# Fitting a nanobody to a molybdopterin synthase sulfur carrier

How does a binder grip a surface where oily side chains lie among charges and exposed backbone? It must cover the nonpolar parts without leaving polar groups buried and unpaired. That is the problem posed by this site on the molybdopterin synthase sulfur carrier subunit of Acetobacter peroxydans.

Target sequence: MTVTVLYFAALRERIGCESQMLDIPPEGLAVSDLLARLGAADAHTATALAEEPRLRVAVNHTLCAMHDLVRPGDEVAVFPPMTGG

Starting nanobody: QVQLVESGGGVVQTGDSLMLSCTVSGHTLSDYDPGWFRQTPRKQREFVAAILPEGNTIIYGNSVKGRFTVSRDNAKNMVYLRMNSLKPEDTAVYFCAVAVDGGKTIVDEGNADYWGQGTQVTVSS

A model of the two together, with the target as the first chain:
Amino acid sequence: MTVTVLYFAALRERIGCESQMLDIPPEGLAVSDLLARLGAADAHTATALAEEPRLRVAVNHTLCAMHDLVRPGDEVAVFPPMTGG
Amino acid sequence: QVQLVESGGGVVQTGDSLMLSCTVSGHTLSDYDPGWFRQTPRKQREFVAAILPEGNTIIYGNSVKGRFTVSRDNAKNMVYLRMNSLKPEDTAVYFCAVAVDGGKTIVDEGNADYWGQGTQVTVSS
């Protein structure tokens, strides 16, 4: 079962891709667990995500919290907040 | 320099639709990432919708999910917010905002570089 992960802004540049597919459990998982799974699959991605202390995530075009559920077939947008400027 | 002017606010009834417009002047809209926020007297400013950089991906706040849509017309330097199925809870001053740096997203109000003065939307029960 998969979700589509989309990266934006400075995060897209650091990770080096616009999107990827990720296998998730049929029952889904929390946004925070999704991010951990993305980092576990690739050390470069793990570093990029860790450098963004206040990542923003939207599921199916709706801004979400870290505890919100992601289900198979969802689109997950990941983007950094930028402080200042 | 850059100016944003909202229009289209007014008084409507629960269940009505309304479209807000934001005119961007001074620079070309295609250089900016636009968003909408709203403010009530008793709450902090709330994120409503934004168009993210790269590919025109649109993000909505949870409270307006499925009811609002945002769009832009770069040729006219206009940003739009179509509001459907309006509720009394949608009563607020609505602000258009833009961010000029493609490395940041407008979903956080602290990232907005320019703001409009706001337009009042009042939804009667």
């Amino acid at each position: 079962m998969t979700v589509t992960v989309l990266y934006f802004a400075a995060l897209r540049e650091r990770i080096g891709c616009e999107s990827q597919m990720l296998d998730i459990p049929p029952e889904g998982l929390a946004v925070s667990d999704l991010l951990a799974r993305l980092g576990a699959a690739d050390a470069h991605t793990a570093t990029a995500l860790a450098e963004e202390p206040r990542l923003r995530v939207a599921v199916n075009h709706t801004l979400c919290a870290m505890h919100d559920l992601v289900r198979p077939g969802d689109e997950v947008a990941v983007f950094p907040p930028m402080t200042g400027g | 320099q850059v100016q944003l002017v909202e229009s289209g606010g007014g008084v409507v009834q629960t269940g009505d639709s309304l479209m807000l417009s934001c005119t961007v002047s001074g620079h070309t809209l295609s250089d900016y990432d636009p968003g909408w926020f709203r403010q009530t007297p008793r709450k902090q400013r709330e994120f409503v919708a934004a168009i993210l950089p790269e590919g025109n991906t649109i993000i909505y706040g949870n409270s307006v999910k499925g009811r609002f849509t945002v769009s832009r017309d770069n040729a006219k330097n206009m940003v739009y917010l179509r509001m459907n199925s309006l509720k009394p809870e949608d009563t607020a001053v609505y602000f258009c905002a833009v961010a000029v740096d493609g490395g940041k997203t407008i979903v956080d109000e602290g990232n907005a570089d320019y703001w409009g003065q706001g337009t009042q939307v009042t939804v009667s029960s």

All structures and effects on binding described here come from computation, not experiment. Residues are numbered sequentially along each chain, without an antibody numbering scheme, and belong to the nanobody unless marked as the target's. Each variant is built on and compared with the working design, the best one so far.

## 1. T57S + I59K

Problem: In CDR2, T57 rests on target F8, and I59 on target A58, H61 and L63. What follows from T57S + I59K?

Solution: The variant comes out behind in the prediction and is dropped. It cannot be placed reliably on the target, so its contacts are unknown. Losing a methyl group and putting charge against a largely nonpolar patch could each be costly.

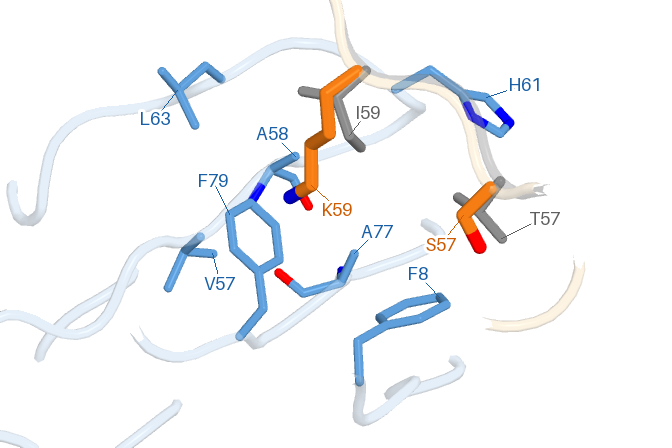
T57S + I59K laid onto the earlier pose near target F8, A58, H61 and L63, with old side chains gray, new ones orange and target residues blue. Each close-up shows one of several predicted models, with close polar atoms joined by dashes; the text goes by what most predictions agree on, which may be fewer bonds.

## 2. G102A

Problem: G102 in CDR3 only grazes target A9. Does G102A matter?

Solution: The two come out level in the prediction, and glycine stays. Alanine finds no lasting contact, so its methyl group probably adds little.

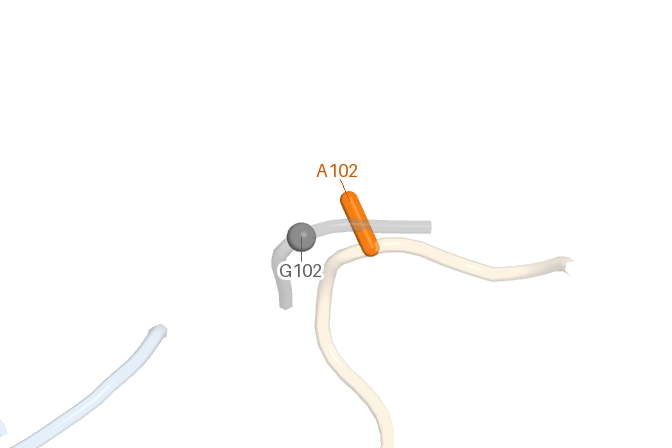
G102A, with no target residue near enough to draw.

## 3. E54Q + T57M

Problem: E54 in CDR2 hydrogen-bonds to the backbone of target A9 and leans on target R12, while T57 touches target F8. How does E54Q + T57M fare?

Solution: It comes out ahead in the prediction and becomes the working design. Q54 keeps the glutamate's contacts. M57 spans target F8 and H61, though I59 leaves that histidine. Methionine's flexible reach may help, as may the neutral amide; this pair cannot separate them.

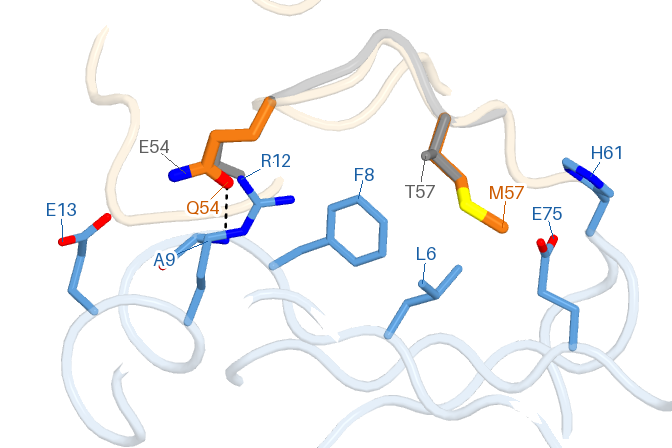
E54Q + T57M near target F8, A9, R12 and H61.

## 4. T105M

Problem: T105 in CDR3 lies against target F79. What does T105M do there?

Solution: The prediction shows a tie, so threonine remains. M105 touches the same ring, I59 regains target H61, and L52 loses target F8. The extra length seems to bring no net benefit.

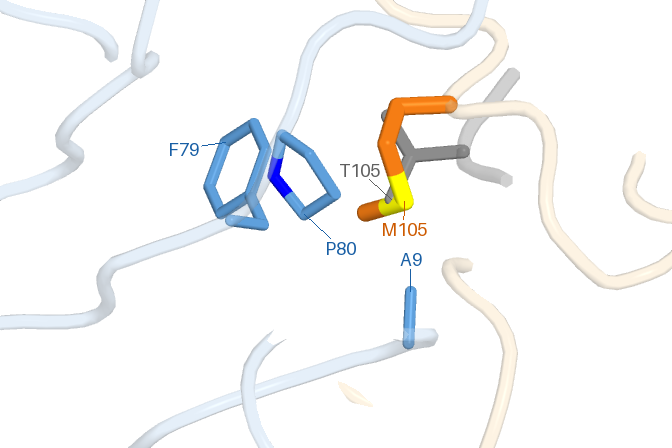
T105M near target A9, F79 and P80.

## 5. V107L

Problem: V107 in CDR3 touches target L63 and F79. What is the effect of V107L?

Solution: Leucine comes out ahead in the prediction and is kept. It touches only target F79, while I59 gains target H61 and F79 and L52 loses target F8. Leucine and I59 together may enclose the F79 ring more snugly.

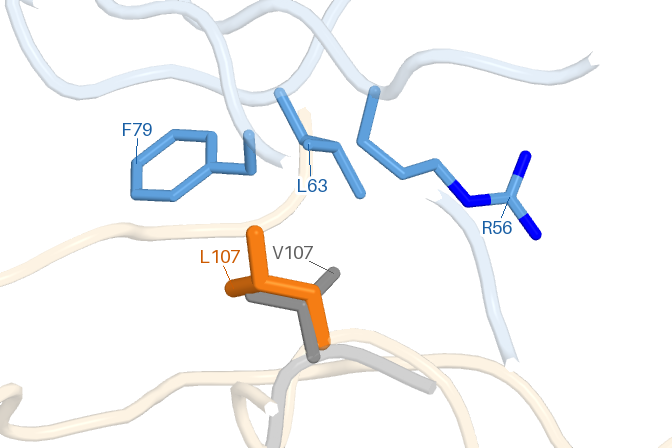
V107L near target R56, L63 and F79.

## 6. G55R + I58P + K104Y

Problem: G55 in CDR2 and K104 in CDR3 have no stable target contact, and the backbone of I58 in CDR2 hydrogen-bonds to target H61. Where does G55R + I58P + K104Y land?

Solution: Ahead in the prediction, and all three carry forward. R55 reaches target L6, P58 keeps the hydrogen bond and nestles against target H61, and Y104 meets target M82. L52 also recovers target F8. Broader coverage is a plausible reason, with the credit shared.

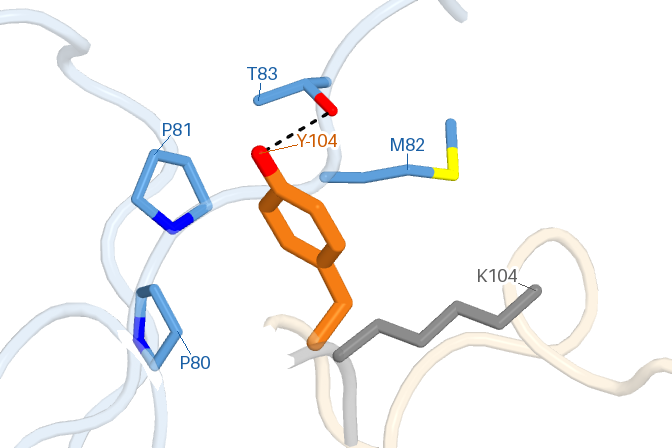
K104Y near target P81, M82 and T83.

## 7. R55G + P58V + I59V + T105S

Problem: R55 touches target L6, P58 target H61, I59 target A58, H61, L63 and F79, and T105 target F79. What comes of R55G + P58V + I59V + T105S?

Solution: The working design holds, as this variant comes out behind in the prediction. G55 loses target L6, V58 keeps only its backbone bond, V59 retains just target A58 and L63, and S105 merely brushes target P81. L52 leaves target F8, and Q54 loses a bond to the backbone of target Y7. Thinner packing probably accounts for the decline.

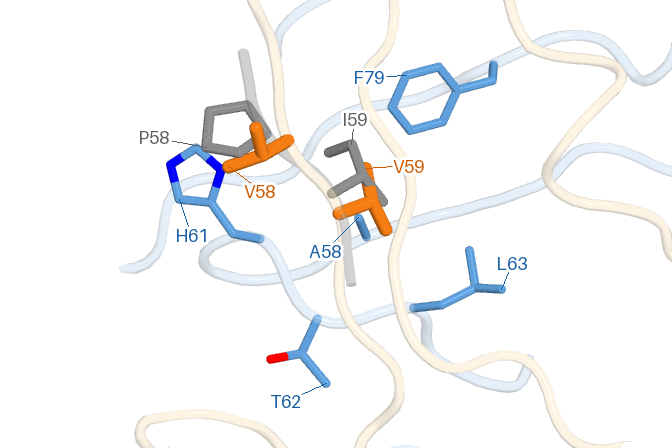
I59V + P58V near target A58, H61, L63 and F79.

## 8. L52S

Problem: L52 in CDR2 bridges target F8 and F79. How does L52S compare?

Solution: Serine falls behind in the prediction and is discarded. It touches only target F79. T105 and L107 leave that ring as I106 moves onto it, and Q54 loses its bond to target Y7. Leucine's nonpolar bulk may support the packing around it.

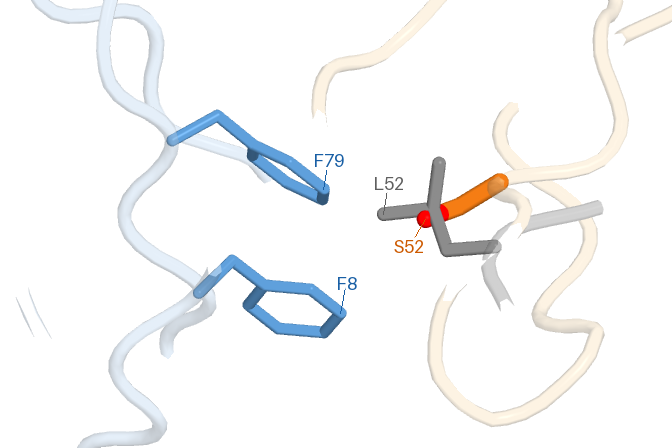
L52S beside target F8 and F79.

## 9. R55T + D108E

Problem: R55 lies on target L6, and D108 in CDR3 forms a salt bridge with target R56. What happens with R55T + D108E?

Solution: The pair comes out behind in the prediction and is set aside. E108 keeps the salt bridge and T55 touches target F8, but the pose shifts. Q54 loses target F8 and its bonds to the backbone of target Y7 and A9. Either altered reach could have moved the nanobody.

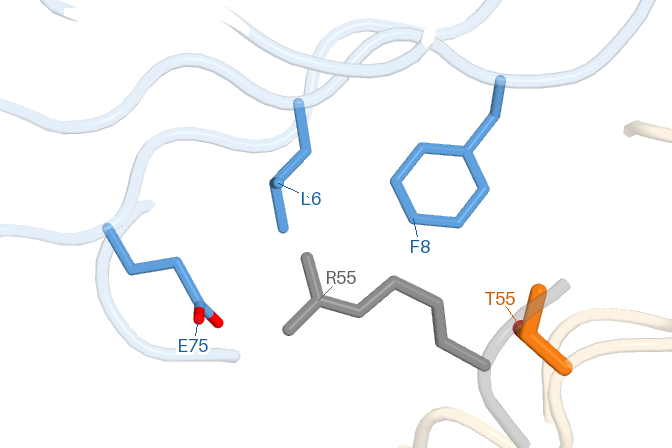
R55T near target L6, F8 and E75.

## 10. M57L + Y104S + G110Y

Problem: M57 covers target L6, F8 and H61. In CDR3, Y104 rests on target M82, which G110 skims. What does M57L + Y104S + G110Y yield?

Solution: A variant far behind in the prediction, so nothing is kept. L57 misses target L6, S104 gives up target M82, and Y110 only grazes target G84 and G85. T105 and L107 slip off target F79, and Q54 loses its bond to target Y7. Disturbing both loops together may explain the large drop.

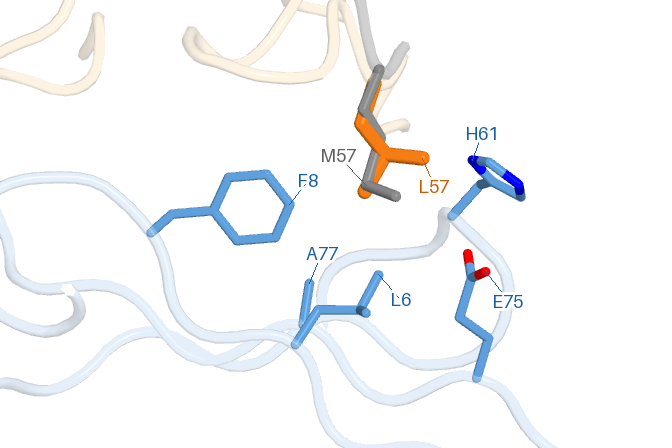
M57L near target L6, F8 and H61.

## 11. I59M + Y104R + L107Y

Problem: I59 touches target A58, H61, L63 and F79, Y104 target M82, and L107 target F79. How does I59M + Y104R + L107Y perform?

Solution: It trails in the prediction and is not adopted. Y107 touches target R56, F79 and P81 and hydrogen-bonds to the backbone of target P80 and P81. However, M59 loses target H61, R104 moves to target T83, and T105 leaves target F79. The new bonds may not repay the lost packing and the water they displace.

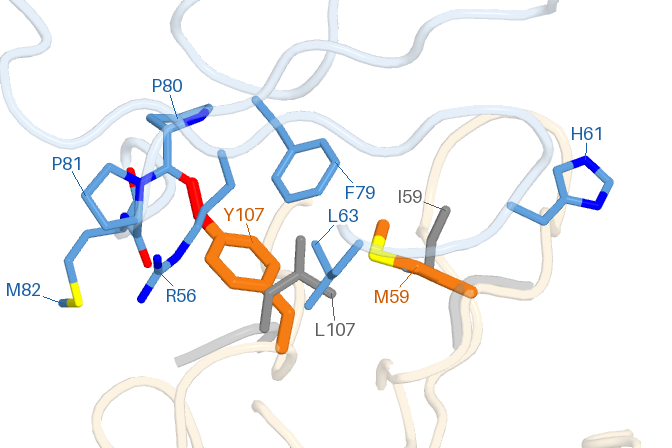
L107Y + I59M near target R56, H61, L63, F79, P80 and P81.

## 12. G102K + G103D + T105V + D113T

Problem: In CDR3, G102 grazes target A9, G103 grazes target A9 and A10, T105 touches target F79, and D113 has no lasting contact. What results from G102K + G103D + T105V + D113T?

Solution: This set comes out ahead in the prediction and becomes the working design. D103 settles on target A10, V105 keeps target F79, and D108 gains target M82. K102 stays marginal and T113 makes no stable contact. Replacing glycines may steady the loop, and valine offers the ring a methyl in place of a hydroxyl, but no replacement is tested alone.

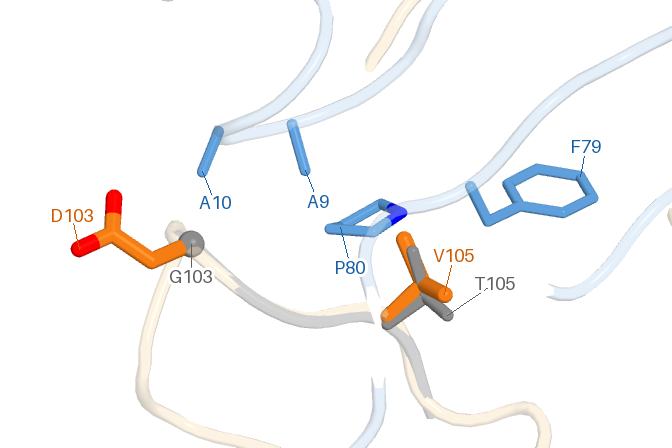
T105V + G103D near target A9, A10 and F79.

## 13. P58K + D103E + L107A

Problem: P58 touches and hydrogen-bonds to target H61, D103 touches target A10, and L107 target F79. Where does P58K + D103E + L107A stand?

Solution: Far behind in the prediction, leaving the working design unchanged. E103 adds a backbone bond to target A10, and A107 still touches target F79, but K58 keeps only its backbone bond. L52 loses target F79, I59 target L63, and Q54 its bond to target Y7. The nonpolar center has probably loosened.

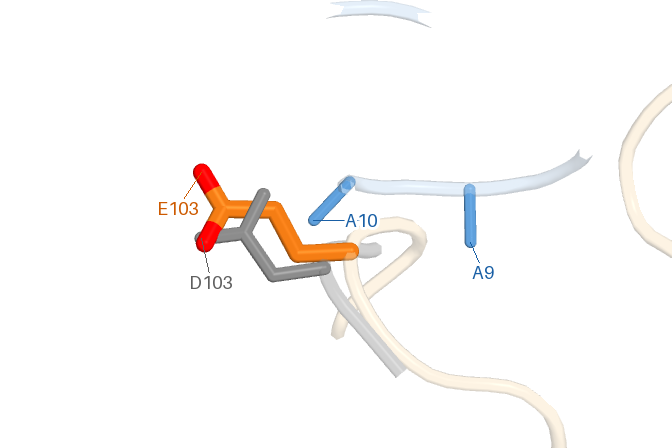
D103E beside target A9 and A10.

## 14. L52Y + D103L + L107A

Problem: L52 touches target F8 and F79, D103 target A10, and L107 target F79. What about L52Y + D103L + L107A?

Solution: The prediction puts it far behind, and it is discarded. Y52 keeps both rings, L103 adds a backbone bond to target A10, and A107 trades target F79 for L63. These modest changes hardly explain so large a fall. L107A, shared with variant 13, is a suspect but is never isolated.

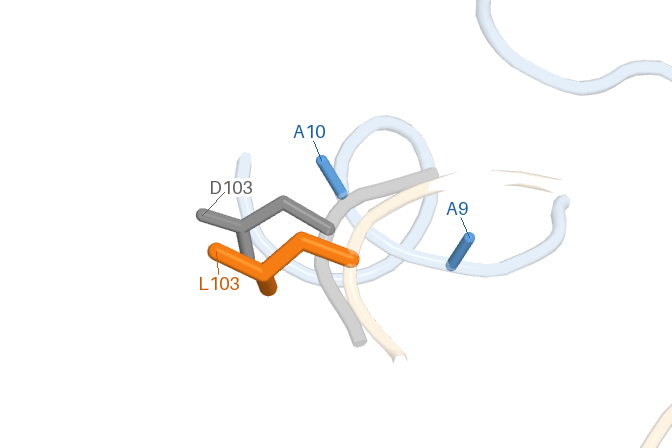
D103L beside target A9 and A10.

## 15. M57H + D103Y + L107F + D108I

Problem: M57 covers target L6, F8 and H61, D103 target A10, and L107 target F79. D108 pairs with target R56 and touches target M82. What does M57H + D103Y + L107F + D108I bring?

Solution: It comes out behind in the prediction and is dropped. H57 hydrogen-bonds to target H61 but loses target L6, and Y103 keeps target A10. F107 and I108 make no stable contact, and N111 loses a bond to the backbone of target T83. Forfeiting both the salt bridge and the packing at 107 probably outweighs the new bond.

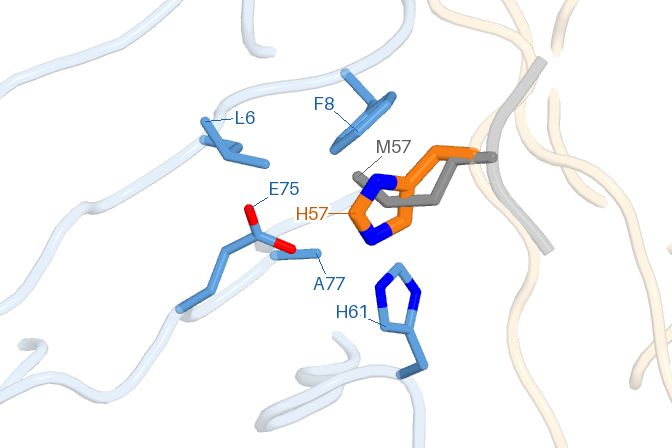
M57H near target L6, F8 and H61.

## 16. P34H

Problem: P34 in CDR1 has no lasting contact with the target. Does P34H make a difference?

Solution: Histidine comes out ahead in the prediction and is kept. It makes no stable contact either, but Q54 gains a hydrogen bond to target E18, while P58 loses its bond to target H61. The effect is presumably indirect, and the contacts leave its cause unclear.

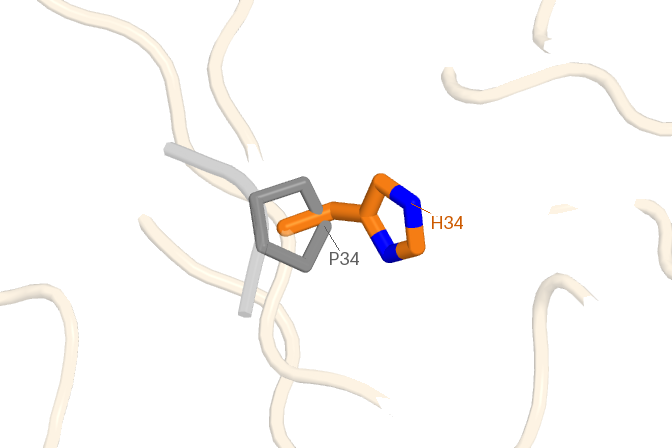
P34H, with no target residue close enough to show.

## 17. Q54E

Problem: Q54 touches target F8, R12 and E18, and hydrogen-bonds to target R12, E18 and the backbone of Y7. How does Q54E turn out?

Solution: Glutamate comes out behind in the prediction, so glutamine stays. E54 keeps target F8 and forms a salt bridge with target R12, but loses target Y7 and E18. An amide both donates and accepts hydrogen bonds, whereas a carboxylate only accepts and probably repels target E18.

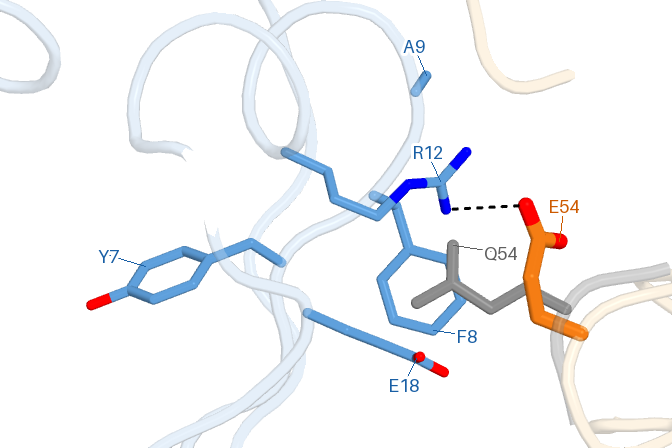
Q54E near target Y7, F8, R12 and E18.

## What this target wants

The best design is variant 16, far ahead of the start in the prediction, with a confidently modelled interface.

Final sequence: QVQLVESGGGVVQTGDSLMLSCTVSGHTLSDYDHGWFRQTPRKQREFVAAILPQRNMPIYGNSVKGRFTVSRDNAKNMVYLRMNSLKPEDTAVYFCAVAVDKDYVILDEGNATYWGQGTQVTVSS

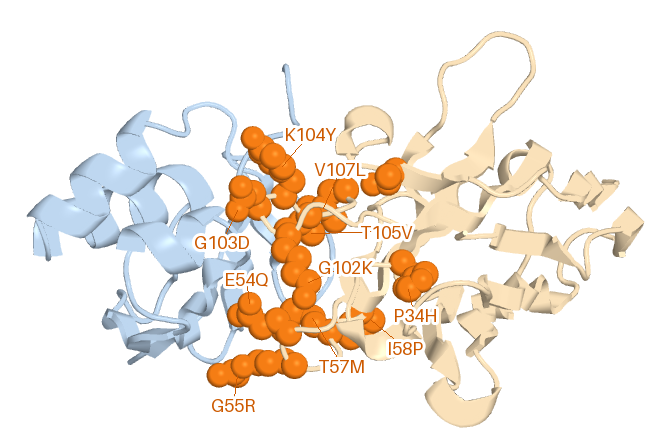
The final complex, with the target pale blue, the nanobody pale orange and side chains that differ from the start as orange spheres.

The predictions favor well-fitted nonpolar cover over target F8 and F79. Leucine at 52 bridges the rings, methionine at 57 spans target L6, F8 and H61, and I59, V105 and L107 gather around target F79. P58 rests on target H61, while the framework contributes F47 against target L63 and backbone bonds from Y60 to target H61 and L63.

Around this center, they favor matched polar partners: a neutral amide at 54 for target Y7, R12 and E18, arginine at 55 for target L6 and E18, and aspartate at 108 for target R56. Y104, G110 and N111 hold the stretch at target M82 and T83.

The clearest things to avoid are serine at 52 and glutamate at 54, each tested alone. Variants with lysine, valine or methionine at 59, or with alanine or an aromatic ring at 107, also fall behind, though always alongside other replacements. A new hydrogen bond or salt bridge does not ensure better predicted binding when it costs existing contacts.